Designing a nanobody against a Clan AA aspartic protease

The target was a Clan AA aspartic protease from Planctomycetales, or possibly one domain of it. The site lay mostly on its strands, with some adjoining loop residues.

Target sequence: MIGYVDEKLRALVPIRIASPGSYSFQPCWAWVDTAFNGTVVLPRSIAESLQLPMESSADAVLADGTIVAMETFRCQIEWLGGTYETQIVTNEGEYPLLGTMLLSGKCLTIDCVSRNVSIR

Starting nanobody: QVQLVESGGGLVRTGGSLRLSCAASGSIKKIVMWKWYRQAPGLQREWIATIFSDGKTNYASSVEGRFTGSRENEETVYLYLNNLEPEDTAVYYCEVIDKVTPEAYWGQGTQVTVSS

Folding the sequences together gives this model.
């Protein structure tokens, strides 16, 4: 088991986050979001506390087809023994969101009876 | 650093009862749940019970009706093992989930042996 299902039925898994080039990783619970196809989305508070460097904006396509520029940040993510340097966007959520790019090649099990989250 | 100590195991006859305890100490900030597992020789660890911080409990079908979990306080839970059978012979482990520190913590386990 690597994580748990909380009282609100969110599947939470551990990640660690650092600024690029830092060896000081901050541990946190992340909410698995299979509807998000990136690596992670971070709460703005975490991005600010780590002083993550802002990149140039990346284009995003909204549901109505419009293209907008979004602020992105660079960080390192430690996940399942691997380290990934990635661009992320922020939100105002309680937890980072963990997207399907980090689930590729993994079997995710969310057991709402035992409240275990496991990956193999 | 968090430490977990399981205790209360021992040798009992079929039909007997034991009370296991799991005590957490160290730098735990907020426990959200306790989990009990057991591992018989040559088998994989089996989840058997979950005790939530609000006192609610869930059980594996293999032990439901015979085992009862309860929370004593913020750092200690019990697992009451009733109507024990030889198939319940195993090392029993607890695991603690801390809301703040996203790591799983395990104890060294306590041996339960059920004789015919």
């Amino acid at each position: 088991m690597i994580g748990y299902v909380d009282e609100k039925l969110r599947a939470l898994v551990p990640i660690r986050i650092a600024s690029p080039g830092s060896y000081s990783f901050q541990p946190c619970w992340a909410w698995v979001d299979t509807a998000f196809n990136g690596t992670v989305v971070l709460p703005r508070s975490i991005a600010e506390s780590l002083q993550l460097p802002m990149e140039s904006s990346a284009d995003a396509v909204l549901a109505d087809g419009t293209i907008v520029a979004m602020e992105t940040f660079r960080c390192q993510i430690e996940w399942l023994g691997g380290t990934y340097e990635t661009q992320i966007v922020t939100n105002e959520g309680e937890y980072p969101l963990l997207g399907t790019m980090l689930l590729s090649g993994k079997c995710l099990t969310i057991d709402c009876v035992s409240r275990n989250v496991s990956i193999r | 650093q968090v430490q977990l100590v399981e205790s209360g195991g021992g040798l009992v006859r079929t039909g007997g009862s034991l009370r296991l305890s799991c005590a957490a100490s160290g730098s735990i900030k907020k426990i959200v749940m306790w989990k009990w597992y057991r591992q018989a020789p040559g088998l994989q660890r089996e989840w058997i019970a979950t005790i939530f911080s609000d006192g609610k409990t869930n059980y594996a079908s293999s032990v439901e009706g015979r085992f009862t979990g309860s929370r004593e306080n913020e750092e200690t839970v019990y697992l009451y093992l009733n109507n024990l059978e030889p198939e319940d012979t195993a090392v029993y482990y607890c695991e603690v989930i801390d809301k703040v520190t996203p790591e799983a913590y395990w104890g060294q386990g306590t041996q339960v042996t059920v004789s015919s």

Residues are numbered sequentially along each chain, not by an antibody scheme. At the outset, the nanobody's CDR1 lay against target Y4 and R115, its CDR2 and framework met target V113 to N116, and its CDR3 covered target Y4, P14 and P27 to W29. All structures and binding effects were computed, not measured. Each round edited the working design, meaning the best nanobody so far.

Round 1. K35→Y in CDR1 was paired with P102→W in CDR3. The lysine had hydrogen-bonded to target N116 and the R115 backbone, while the proline had nestled against target P14, P27, C28 and W29. With these edits, the binder was predicted to grip the target far worse. It could not be placed reliably, and either bulky ring might have been responsible.

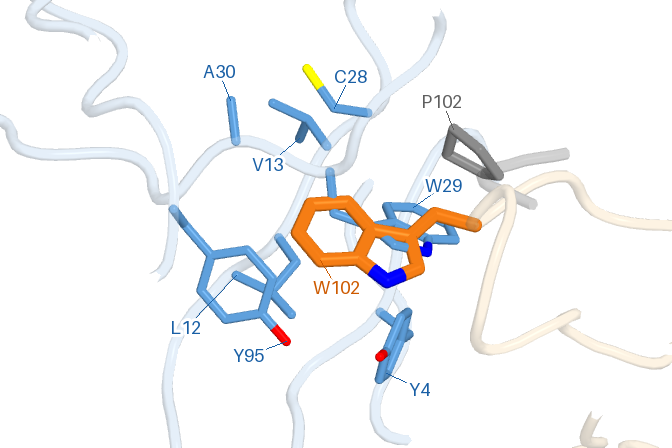
P102→W, overlaid on the earlier pose near target L12, C28 and W29, with the old side chain gray, the new one orange and target residues blue. Throughout, dashed lines are the polar contacts of just the one model drawn; the discussion ignores those that don't recur across predictions.

Round 2. F52→Y added a hydroxyl to a CDR2 ring resting on target R115, and P102→N put an amide in the proline's place beside target P14 and W29. The predicted verdict was strongly unfavorable. No dependable pose emerged, and the edits' effects could not be separated.

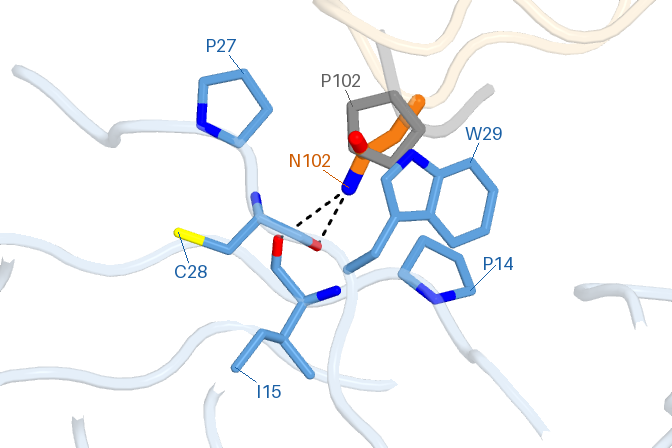
P102→N near target P14, P27, C28 and W29.

Round 3. P102→L alone exchanged the ring lying on target P14 and P27 to W29 for a branched hydrophobic side chain. This was predicted to hinder binding severely, and the pose was uncertain. Hydrophobicity apparently was not enough. Proline is compact and restrains the backbone, and either property could have mattered.

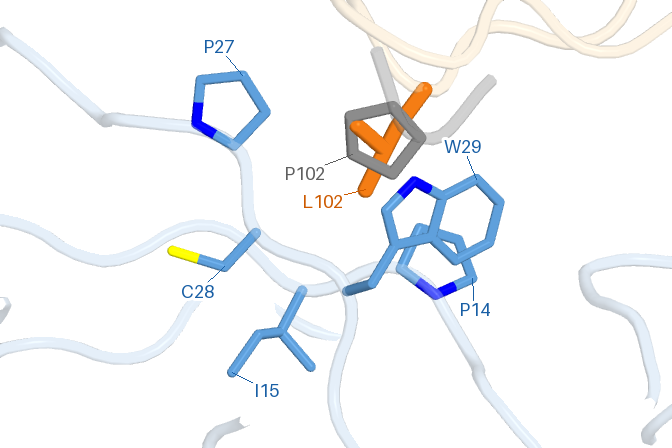
P102→L near target P14, P27, C28 and W29.

Round 4. K99→Y replaced a CDR3 residue whose backbone hydrogen-bonded to target W29, while P102→W enlarged the residue on the P14 to W29 patch. With both in place, predicted binding fell steeply. The complex had no trustworthy arrangement. Losing the proline could have sufficed, so little was learned about tyrosine.

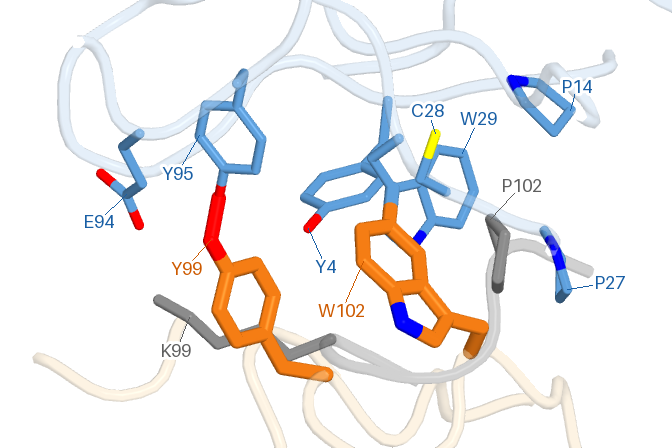
P102→W and K99→Y near target P14, P27, W29 and Y95.

Round 5. V32→I lengthened a CDR1 side chain that had leaned on target Y4. This made for a better predicted binder and entered the working design. I32 lay against target D6, binder F52 reached target E7, and binder K35 and E95 engaged Y4, the latter through a hydrogen bond. Binder K35 and T50 lost hydrogen bonds to the target's R115 and S114 backbone, respectively. The extra carbon seemed to favor a closer fit along target Y4 to E7.

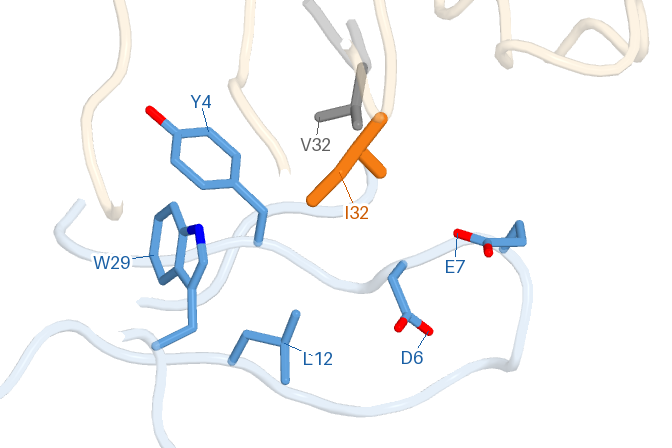
V32→I near target Y4, D6 and E7.

Round 6. N58→T shortened a CDR2 residue hydrogen-bonded to the target's V113 backbone, and E95→D shortened a CDR3 residue that touched and hydrogen-bonded to target Y4. With this pair, the modelled grip was worse. The nanobody shifted, T58 only grazed target V113 and S114, and D95 made no lasting contact. Binder Y37 also lost its bond to target N116. Both replacements were polar but perhaps too short to reach the original partners.

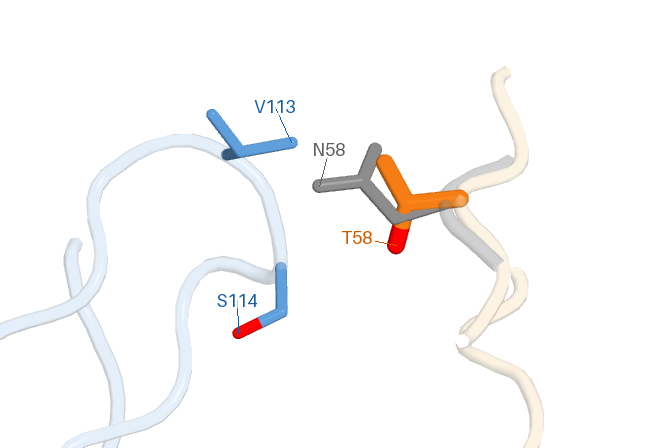
N58→T near target V113 and S114, with the old binder overlaid on the new pose.

Round 7. N58→Y and E95→L replaced the same hydrogen-bonding partners of target V113 and Y4 with less polar residues. The computed verdict was unfavorable. In a shifted pose, Y58 lay across target V113 to R115, L95 merely brushed target I2, and binder E103 formed a salt bridge with target R16. These gains apparently did not repay the lost hydrogen bonds and reduced packing on target Y4 and E7, though neither edit could be blamed individually.

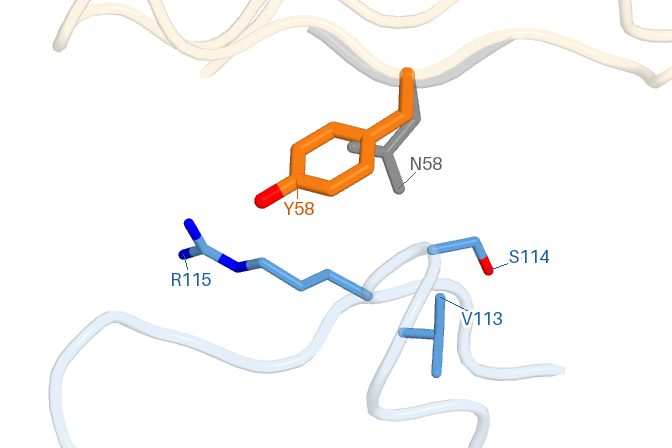
N58→Y near target V113, S114 and R115, with the old binder overlaid on the new pose.

Round 8. T50→Y enlarged a CDR2 residue that scarcely reached target S114 and R115, and E103→K reversed a CDR3 charge at the fringe of target W29. The pair was predicted to help binding and was carried forward. Y50 settled against S114 and R115 and hydrogen-bonded to the arginine, while K103 stayed peripheral. Binder M33 and K35 also regained contact with R115, although binder E95 let go of target Y4. Tyrosine offers arginine both a flat ring and a hydroxyl, a plausible explanation that this round alone could not establish.

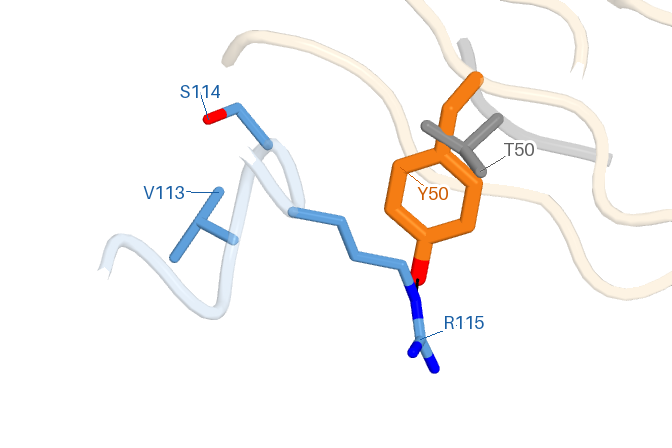
T50→Y near target V113, S114 and R115.

Round 9. I32→M and K35→R both changed CDR1. The isoleucine now rested on target Y4, and the lysine hydrogen-bonded to target N116 and the S114 and R115 backbone. With the edits in place, predicted binding rose, and both joined the working design. M32 spanned target D6 and W29, while R35 lay on Y4 and kept only the S114 bond. Binder E95 and A104 returned to Y4 as well. The longer side chains probably filled this region better, but their contributions could not be separated.

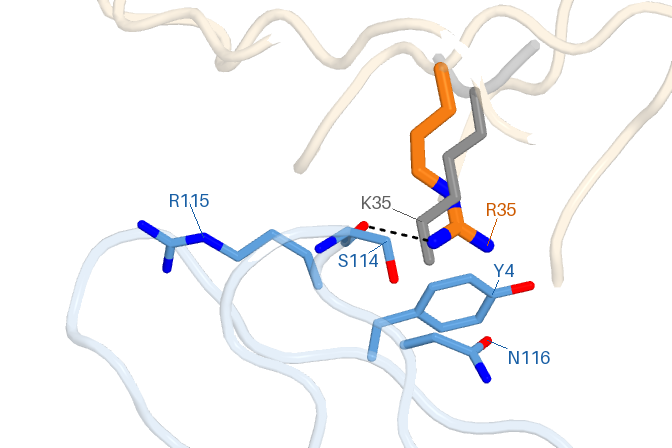
K35→R near target Y4, S114, R115 and N116.

Round 10. F52→V removed a ring that now touched target D6, E7 and R115, and P102→A trimmed the residue against target P14 and P27 to W29. Together they made for a far worse predicted binder, with no convincing pose. Both removed packing surface, but earlier proline edits meant the loss could not be pinned on valine.

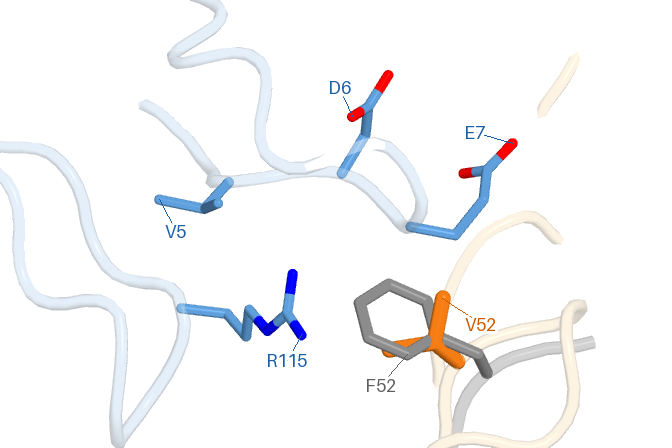
F52→V, overlaid on the earlier pose near target D6, E7 and R115.

Round 11. K99→M took the charge from a residue that by now formed a salt bridge with target E7, besides its backbone bond to W29. With methionine, the binder was expected to grip far worse. The backbone bond survived, but the salt bridge disappeared. Since the side chains are similar in length, charge was the likely difference. Binder K56 no longer sat near the like-charged target R115, but any relief was evidently insufficient.

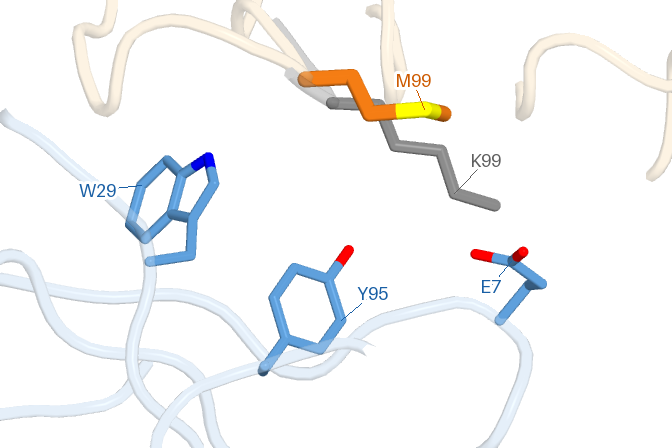
K99→M near target E7, W29 and Y95.

Round 12. P102→S put a small polar residue where the ring had met target P14, P27, C28 and W29. The predicted verdict was heavily unfavorable, and the nanobody's position was unresolved. Small size was no more sufficient than leucine's hydrophobicity, pointing to proline's particular shape or rigidity.

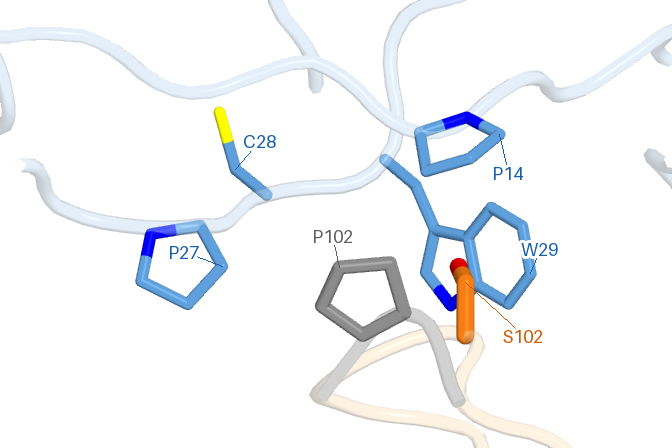
P102→S, overlaid on the earlier pose near target P14, P27, C28 and W29.

Round 13. K103→A removed a charged side chain in marginal contact with target W29. The edit was computed to be roughly binding-neutral and was not kept. Alanine skimmed W29 just as lysine had, suggesting that the side chain contributed little.

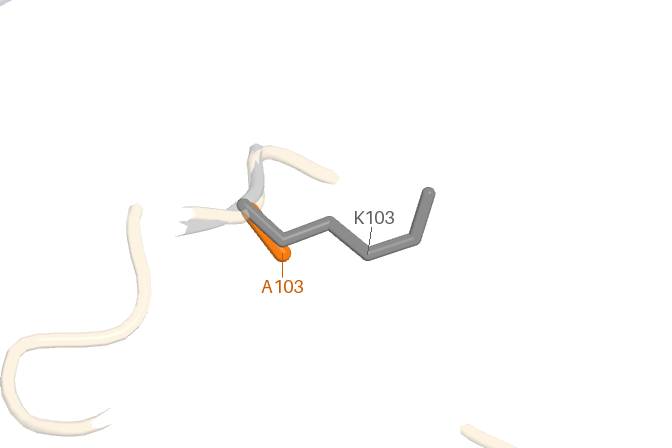
K103→A, with no target residue close enough to be drawn.

Round 14. V100→L enlarged another CDR3 residue at the edge of target W29. With leucine in place, predicted binding stayed about level, and valine was retained. L100 had no persistent contact, while binder T101 gained a backbone hydrogen bond to W29. That extra bond brought no clear predicted benefit.

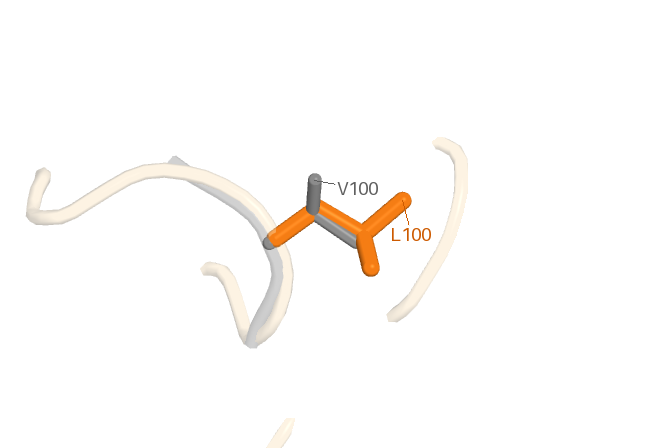
V100→L, with no target residue close enough to be drawn.

Round 15. K103→E restored the original acid at the position just touching target W29. This made for an essentially unchanged predicted binder, so lysine stayed. E103 remained peripheral, and binder T101 again bonded to W29 through its backbone. With positive, neutral and negative residues all comparable here, round 8's gain most likely came from Y50.

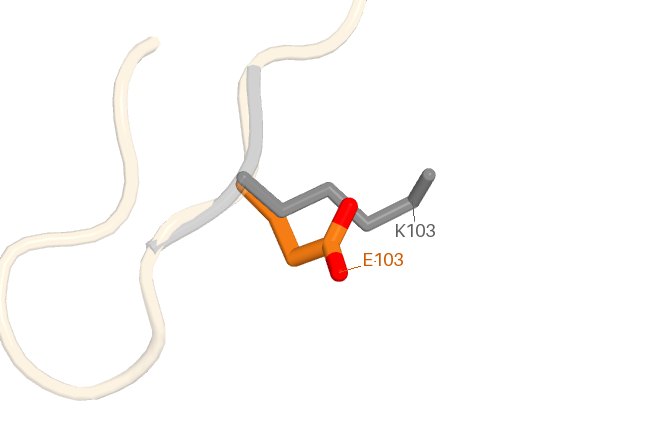
K103→E, with no target residue close enough to be drawn.

Round 16. V100→L, at the margin of target W29, was combined with P102→K on the target's P14 to W29 patch. The pair was predicted to hinder binding greatly and gave no reliable pose. Because V100→L alone had been neutral, replacing the proline was the probable cause.

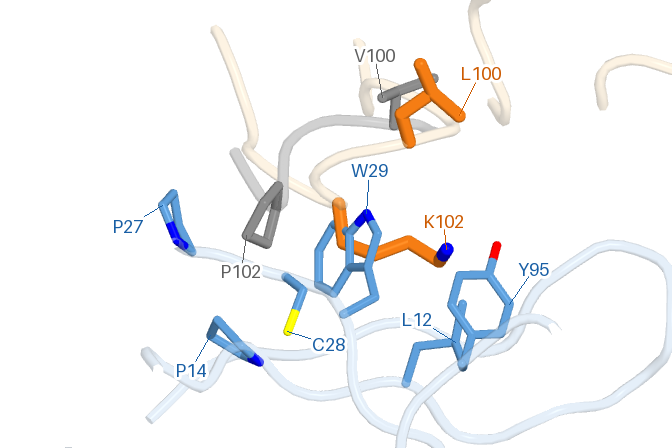
P102→K and V100→L, overlaid on the earlier pose near target P14, P27, C28 and W29.

The best design came from round 9 and carried V32→M, K35→R, T50→Y and E103→K. It was predicted to bind far better than the starting nanobody, with a confidently modelled interface.

Final nanobody: QVQLVESGGGLVRTGGSLRLSCAASGSIKKIMMWRWYRQAPGLQREWIAYIFSDGKTNYASSVEGRFTGSRENEETVYLYLNNLEPEDTAVYYCEVIDKVTPKAYWGQGTQVTVSS

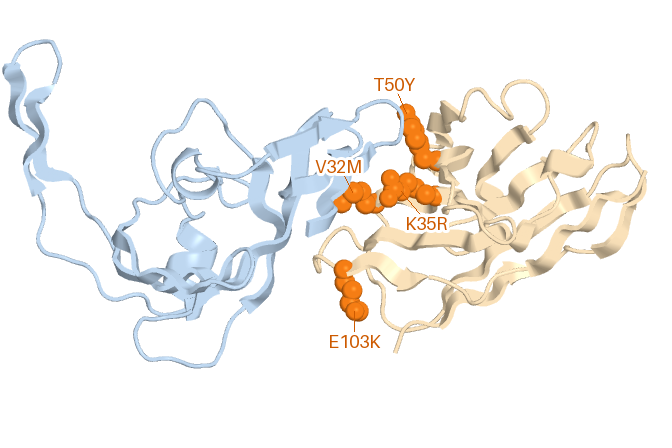
The final complex, with the target pale blue, the binder pale orange and side chains that differ from the start as orange spheres.

For this target, the predictions favored a CDR3 that kept proline at 102 against target P14 and P27 to W29, and a positive charge at 99 facing target E7. They favored tyrosine at binder 50 beside target R115, and long side chains in CDR1, with M32 reaching target D6 and W29 and R35 lying on Y4, the last two edits supported only as a pair. Binder N58 and E95 were best left to hydrogen-bond with target V113 and Y4, although they too were only changed together. Binder M33, W47, F52 and I97 supplied further hydrophobic packing, without being tested individually.

The predictions argued most strongly against replacing P102 or neutralizing K99, and also against shortening N58 and E95 together or trading their hydrogen bonds for packing. Binder positions 100 and 103 tolerated the substitutions tried but offered no predicted gain.